The starting design is a 63-residue minibinder with an opening loop, one short strand and two helices. Its target is prefoldin subunit 4 from Chlamydomonadales, and at the outset it has no reliably predicted way of sitting on that protein. All structures and outcomes here are computed rather than measured, so real binding may differ.

Target sequence: MAAKAQTPQIEVLAEDQQRINMFSRLYTKMHDLERLLKHHKNELEELEDAGNELMLSDEDNVRFVVGECLVHFDKDAAEGRLEQVTQDVNKEMEKTTAELEEVKAKLKDLKSTLYAKFGKQINLEEDS

Starting binder: SPPFSPEEMEVESNLPPDASDEEIRARLERGAEEYREEYGEPALIRYLIDLAPDAIIEQVRRQ

Predicted complex (target, then binder):
Amino acid sequence: MAAKAQTPQIEVLAEDQQRINMFSRLYTKMHDLERLLKHHKNELEELEDAGNELMLSDEDNVRFVVGECLVHFDKDAAEGRLEQVTQDVNKEMEKTTAELEEVKAKLKDLKSTLYAKFGKQINLEEDS
Amino acid sequence: SPPFSPEEMEVESNLPPDASDEEIRARLERGAEEYREEYGEPALIRYLIDLAPDAIIEQVRRQ
């Protein structure tokens, strides 16, 4: 729980405790979503780099060795697959961004409600 | 992720012709992990390897 009340003079009801608990859980979720969004951005940068490597190759195939297999991928097919993965990452990033905004709105509402009732007797730990 | 089709790749293999699909997949997974350790995440080839194991196995079977 991120909130700490040192000398509360207002009675803490069960519903108040539920709001404090929800604030703490949503604050953790916000941090996880922000970390996930950073991961998506890193993936997009690496996909762009991979696409640039393909564009600069003069050969018709991408060749690599894995698990005692020499694999030849068609270059046009590899480019299409990278574009498809890029589109999938963009869709996930849009989903993550929307969920993050929803969580931030809920945190703002919970913060307002708790401070309206308890004022300076409560401290909701926030780290941005 | 959708699988690659066999027409998108050709495979040359030193694997035993009677290796099971499970054995081949295990070798590919170890190879992909070794690739990650050497080149980090993600690399061009890692994206292709992680998306293609079923197609690689099918091409090995055609040999």
């Amino acid at each position: 729980m991120a909130a700490k009340a040192q000398t509360p003079q207002i009675e803490v009801l069960a519903e108040d405790q539920q709001r404090i608990n929800m604030f703490s859980r949503l604050y953790t979720k916000m941090h996880d979503l922000e970390r996930l969004l950073k991961h998506h951005k890193n993936e997009l940068e690496e996909l762009e780099d991979a696409g640039n490597e393909l564009m600069l190759s003069d050969e018709d195939n991408v060749r690599f060795v894995v698990g005692e297999c020499l694999v030849h991928f068609d270059k046009d097919a590899a480019e299409g697959r990278l574009e498809q993965v890029t589109q999938d990452v963009n869709k996930e990033m849009e989903k993550t961004t929307a969920e993050l905004e929803e969580v931030k709105a809920k945190l703002k509402d919970l913060k307002s409600t708790l401070y309206a009732k308890f004022g300076k007797q409560i401290n909701l730990e926030e780290d941005s | 992720s959708p699988p690659f089709s066999p027409e998108e790749m050709e495979v040359e293999s030193n694997l035993p012709p009677d290796a099971s699909d499970e054995e081949i997949r295990a070798r590919l997974e170890r190879g992909a992990e070794e690739y990650r350790e050497e080149y980090g995440e993600p690399a061009l080839i890692r994206y292709l390897i992680d998306l293609a194991p079923d197609a690689i196995i099918e091409q090995v079977r055609r040999q």

Mutations are always in the binder, and target residues are identified as such.

## Variant 1: P2R, M9R, E10D, I45V

Together, P2R, M9R, E10D and I45V are predicted to be neutral. They add positive charge to the opening loop and strand, and shorten side chains in the strand and second helix. Neither design settles on the target, so there are no contacts to compare, and the start remains the running best.

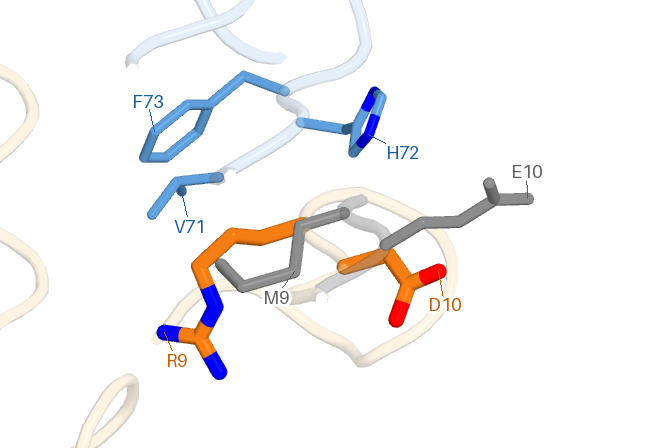
M9R and E10D near target Val71, His72 and Phe73, with old side chains in gray, new ones in orange and target residues in blue. In every panel, a dashed line is a polar contact in that particular model; the description keeps to bonds found in a majority of the models.

## Variant 2: F4I, E7G

The loop mutations F4I and E7G are predicted to improve binding. The binder now takes a defined position, with Ile4 against target Phe73 and Gly7 grazing target Asp74. Isoleucine may fit the aromatic ring better, or removing glutamate may ease repulsion from the aspartate. Both mutations are carried forward.

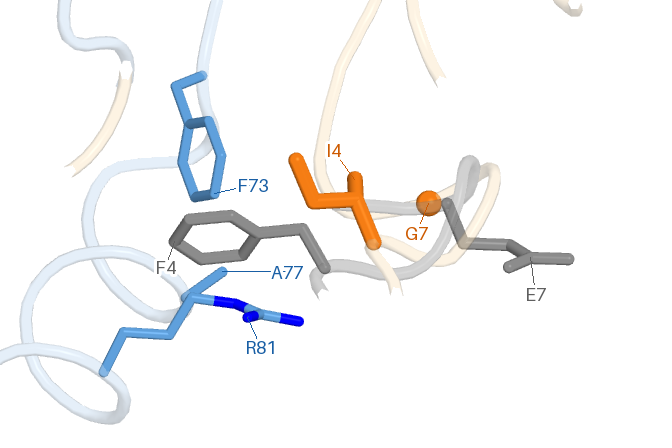
F4I and E7G beside target Phe73, Ala77 and Arg81.

## Variant 3: V11I, R27I

With V11I and R27I, the design is predicted to bind worse. In the running best, strand residue Val11 rests on target Cys69, and first-helix Arg27 forms a salt bridge with target Glu68. The variant cannot be placed reliably, leaving the cause unclear, and is dropped.

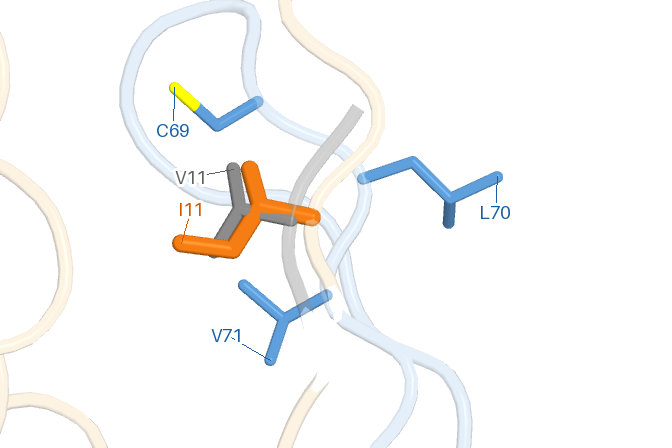
V11I with target Cys69, Leu70 and Val71.

## Variant 4: L15F, A43H

L15F and A43H leave predicted binding about the same. In a loop, Phe15 keeps leucine's contact with target Cys69 and also reaches target Glu68. In the second helix, His43 trades alanine's packing against target Glu46 for glancing contact with target Ala50 and Glu53. Gains and losses may cancel, and neither mutation is kept.

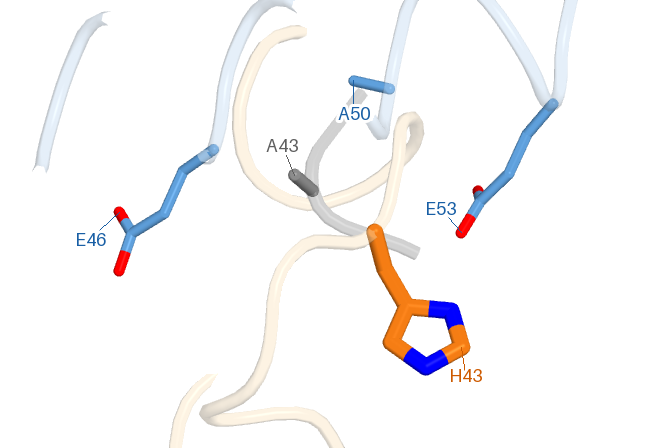
A43H near target Glu46, Ala50 and Glu53.

## Variant 5: P2Y, V11D, G31Y, Y47F

The set P2Y, V11D, G31Y and Y47F is predicted to be strongly deleterious, and no dependable placement remains. Asp11 puts a charge where valine met target Cys69, and Tyr31 adds bulk where glycine lay close to target Val66. Either could disturb the fit. Phe47 retains the ring that lay against target Leu47 and Val85, but loses its hydroxyl.

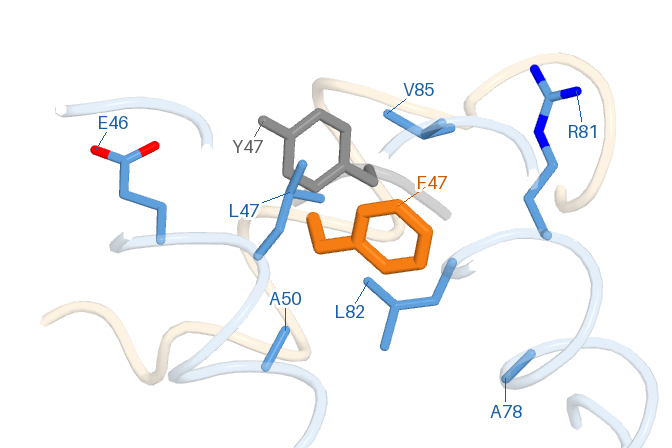
Y47F among target Glu46, Leu47, Leu82 and Val85.

## Variant 6: E10I, L15G, L44H, L48K

Combining E10I, L15G, L44H and L48K is expected to give a far weaker binder. In the running best, second-helix Leu44 nestles among target Ala50, Leu54, Val62, Ala78 and Leu82, while binder Leu48 meets target Phe64 and Phe73. Polar or charged replacements probably suit this greasy surface poorly, and Gly15 also removes a side chain that touched target Cys69. The variant finds no clear position.

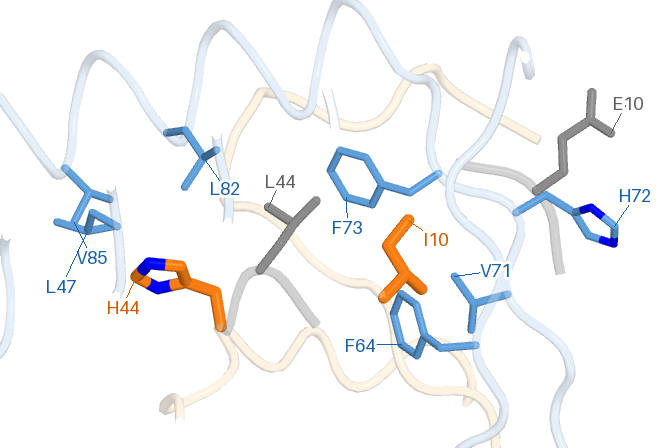
L44H and E10I, overlaid on the earlier design's pose, with target Leu47, Phe64, His72 and Leu82.

## Variant 7: E8I, E12S, L28Q, R46Y

E8I, E12S, L28Q and R46Y are predicted to impair binding severely. They remove the charges behind two salt bridges, from Glu8 to target Arg81 and from Arg46 to target Glu46. They also shorten Glu12, which hydrogen-bonded to target His72, and put a polar group where Leu28 met target Val66 and Gly67. Any of these might explain why the binder no longer docks convincingly.

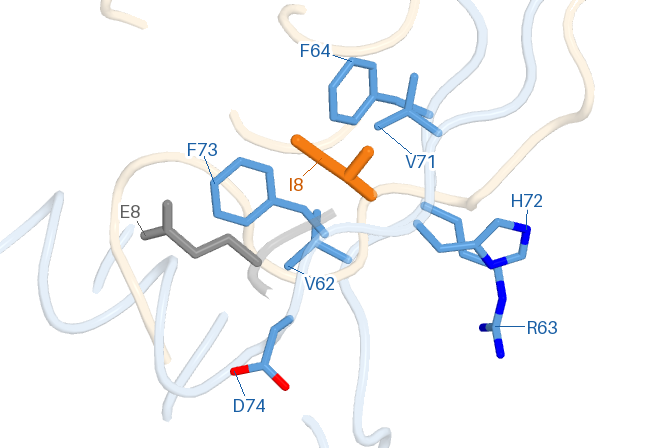
E8I, overlaid on the earlier design's pose, with target His72, Phe73 and Asp74.

## Variant 8: R27H, G31I, A43Y, Y47V

The variant carrying R27H, G31I, A43Y and Y47V is predicted to bind far worse. Gly31 and Ala43, which lay near target Val66 and Glu46 respectively, both become much larger, so crowding is plausible. With the new placement uncertain, the effects at binder positions 27 and 47 cannot be read.

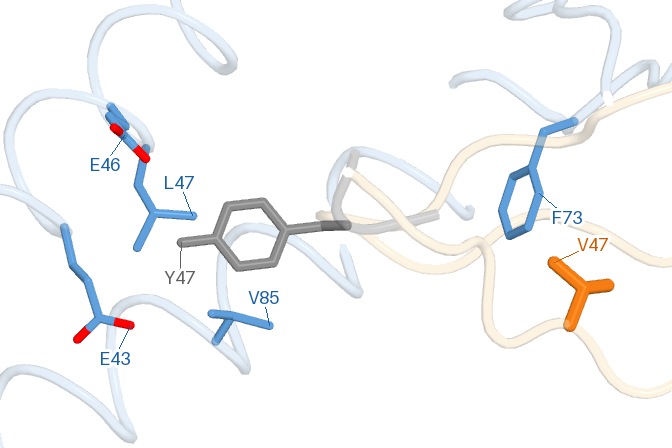
Y47V, overlaid on the earlier design's pose, with target Glu46, Leu47 and Val85.

## Variant 9: E8K, M9D, I45P, R46K

A much weaker binder is expected from E8K, M9D, I45P and R46K. Lys8 reverses the charge that paired with target Arg81, and Asp9 brings an acid to where methionine covered target Val71 and Phe73. Proline replaces Ile45, a partner of target Phe64, and may distort the second helix. Lys46 at least conserves its charge, but no well-defined complex emerges.

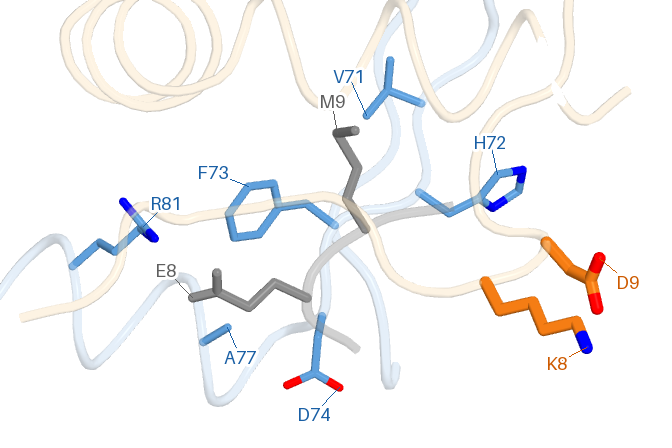
E8K and M9D, overlaid on the earlier design's pose, with target Val71, Phe73, Asp74 and Arg81.

## Variant 10: R27V, Y47E, P53L, V60I

R27V, Y47E, P53L and V60I are predicted to be strongly beneficial. In the second helix, the longer Ile60 reaches target Cys69, where valine had no lasting contact, while Leu53 stays off the interface. Glu47 lies against target Leu47 and Ala50, whereas tyrosine met target Leu47 and Val85. Binder Ala43 gains a backbone hydrogen bond to target Glu53, suggesting that the helix settles differently.

There are apparent costs: Val27 gives up the salt bridge to target Glu68, and Glu47 sits near the like charge of target Glu46. The contacts therefore explain the large gain only partly. All four mutations enter the running best.

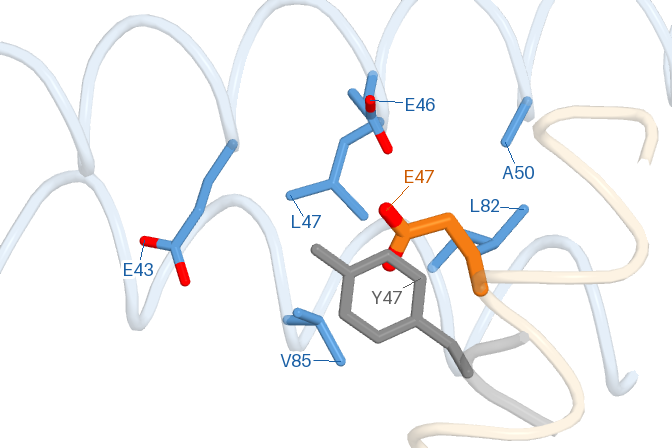
Y47E among target Glu46, Leu47, Ala50 and Val85.

## Variant 11: G31V, L44Y

The pair G31V and L44Y is predicted to impair binding. Val31 now presses on target Val66, where glycine only brushed target Gly67. Tyr44 meets the same target residues as leucine (Ala50, Glu53, Leu54 and Val62) but loses the backbone hydrogen bond to target Glu53. The larger ring may nudge the helix out of place.

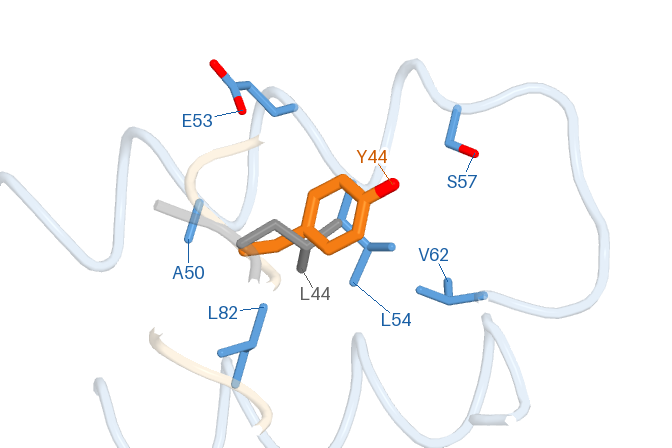
L44Y with target Ala50, Glu53, Leu54 and Val62.

## Variant 12: E12F, L28W

With E12F and L28W, the design is expected to be a much weaker binder. Phe12 keeps the backbone pairing with target Leu70 but replaces a hydrogen bond to target His72 with packing. Trp28 adds target Val71 to leucine's contacts, yet binder Leu51, Ile56 and Ile60 lose their hold on target Phe73, Val71 and Cys69. Extra bulk in one place may be prying the second helix away.

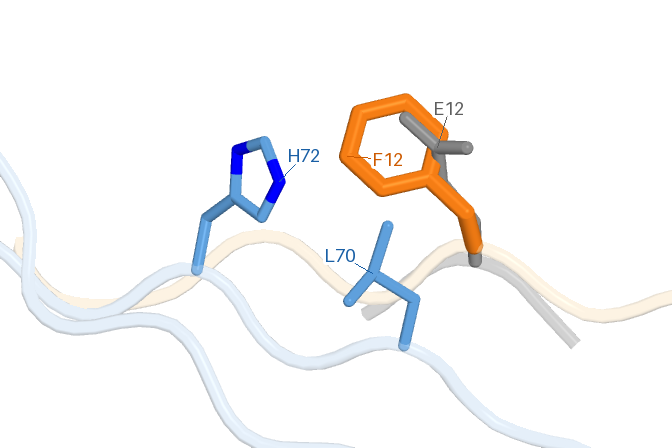
E12F beside target Leu70 and His72.

## Variant 13: M9T, S13L, L51F, I60M

M9T, S13L, L51F and I60M are predicted to be highly deleterious, leaving the binder without a clear position. Threonine may be too short and polar to replace Met9 on target Val71 and Phe73. Larger residues could also crowd the sites of Ser13, near target Glu68 and Cys69, and of Leu51, against target Phe73, Arg81 and Val85. Met60 reshapes another side chain that met target Cys69.

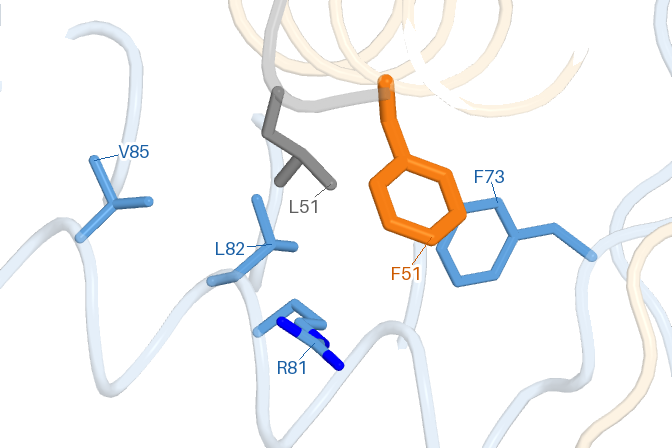
L51F, overlaid on the earlier design's pose, with target Phe73, Arg81, Leu82 and Val85.

## Variant 14: E10D, P42H, R46D, A52F

After E10D, P42H, R46D and A52F, the design is predicted to bind worse. Asp10 preserves the backbone pairing with target His72, and His42, like proline, only skims target Glu53. Asp46 forfeits the salt bridge to target Glu46, a likely cost. Phe52 lies more fully on target Phe73 and reaches target Arg81, but may displace binder Leu51, which loses contact with that ring.

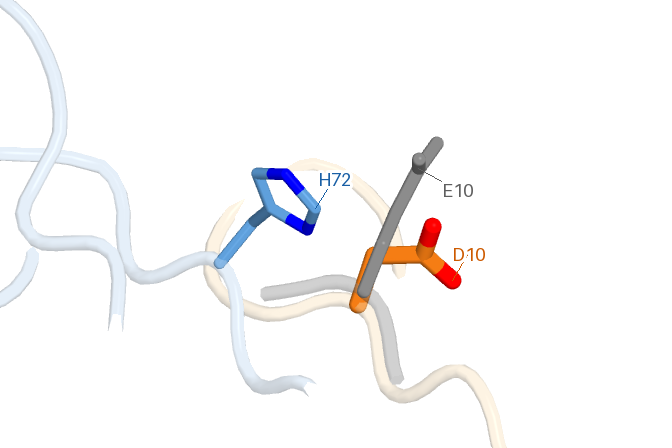
E10D next to target His72.

## Variant 15: M9F, E12D, A32K, I49M

The combination of M9F, E12D, A32K and I49M is predicted to impair binding greatly. Phe9 retains target Phe73 but loses target Val71. Asp12 keeps only its backbone bond, apparently too short to rest on target Leu70 or reach target His72. Lys32 and Met49 keep their predecessors' partners, but binder Leu51, Ile56 and Ile60 again lose packing.

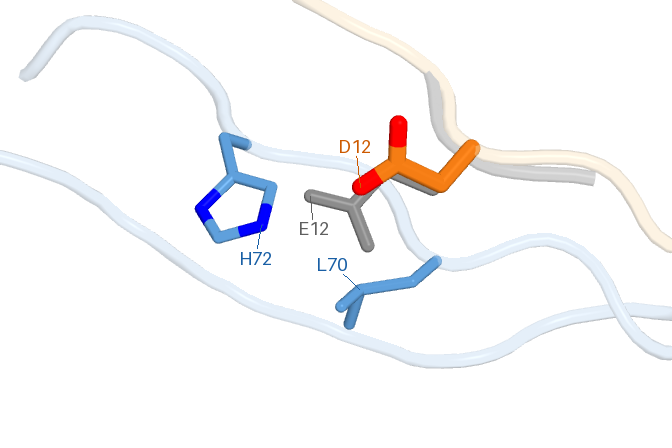
E12D with target Leu70 and His72.

## Variant 16: P6A, Y35L, Y39E, I49L

P6A, Y35L, Y39E and I49L are expected to make a stronger binder. First-helix Leu35 lightly touches target Phe64, Val65 and Val66, which tyrosine did not steadily reach. Leu49 keeps isoleucine's contacts with target Phe64 and Val66, and binder Ile56 gains target Phe64. Loop positions 6 and 39 stay off the interface. A snugger hydrophobic fit may be responsible, and all four mutations are carried forward.

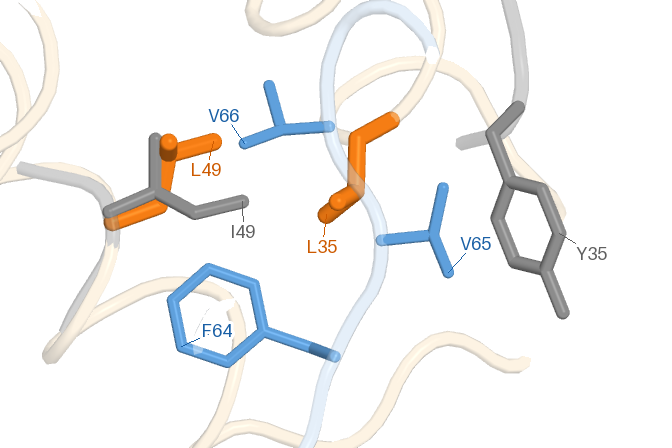
I49L and Y35L beside target Phe64, Val65 and Val66.

## Variant 17: E8V, N14F, E47L, L49I

With E8V, N14F, E47L and L49I, the design is predicted to bind much worse. Val8 touches target Phe73 but loses glutamate's salt bridge to target Arg81 and its backbone bond to target Asp74. Binder Pro3 also loses its bond to that arginine. These losses seem to outweigh a new backbone bond from Phe14 to target Glu68 and the removal of binder Glu47's charge from beside target Glu46. Ile49 keeps the same partners as leucine.

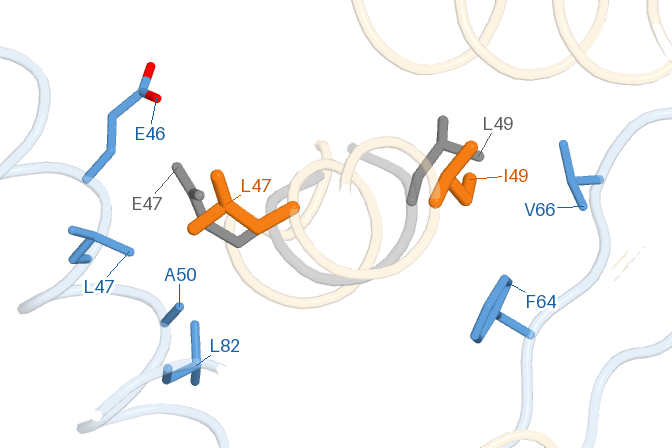
E47L and L49I with target Glu46, Leu47, Phe64, Val66 and Leu82.

## What this target wants

The best design overall is variant 16, which is predicted to bind far better than the start. It carries F4I, P6A, E7G, R27V, Y35L, Y39E, Y47E, I49L, P53L and V60I.

Final binder: SPPISAGEMEVESNLPPDASDEEIRAVLERGAEELREEEGEPALIRELLDLALDAIIEQIRRQ

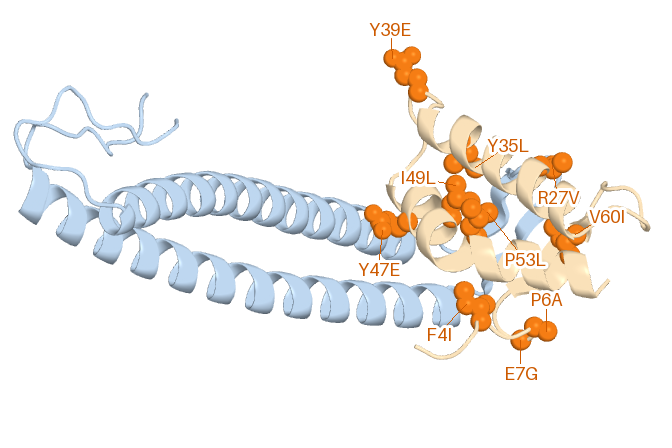
The whole final complex, with the target in pale blue, the binder in pale orange and side chains that differ from the start as orange spheres.

Because every variant combines mutations, preferences at single positions are inferences. The predictions favor a binder that pairs with the target's strand, using the backbones of Glu8, Glu10 and Glu12 against target Asp74, His72 and Leu70. They also favor glutamate's reach at position 12, and complementary charges from Glu8 to target Arg81 and from Arg46 to target Glu46. The salt bridge to target Glu68 appears dispensable.

For packing, the predictions favor medium-sized, nonaromatic hydrophobic side chains. Binder Ile4, Met9, Leu48 and Leu51 surround target Phe73, while binder Ile45, Leu49 and Ile56 cover target Phe64. Binder Leu15, Leu28 and Ile60 meet target Cys69. The binder's small Ala43 and neighboring Leu44 lie along the target helix, with their backbones bonded to target Glu53. Glutamate is tolerated at binder position 47 despite the acid nearby.

The predictions disfavor putting polar or charged residues into these hydrophobic patches, or removing the charges at binder positions 8 and 46. They also argue against large aromatics at binder positions 9, 28, 44, 51 and 52, where a contact gained locally can come with several lost elsewhere.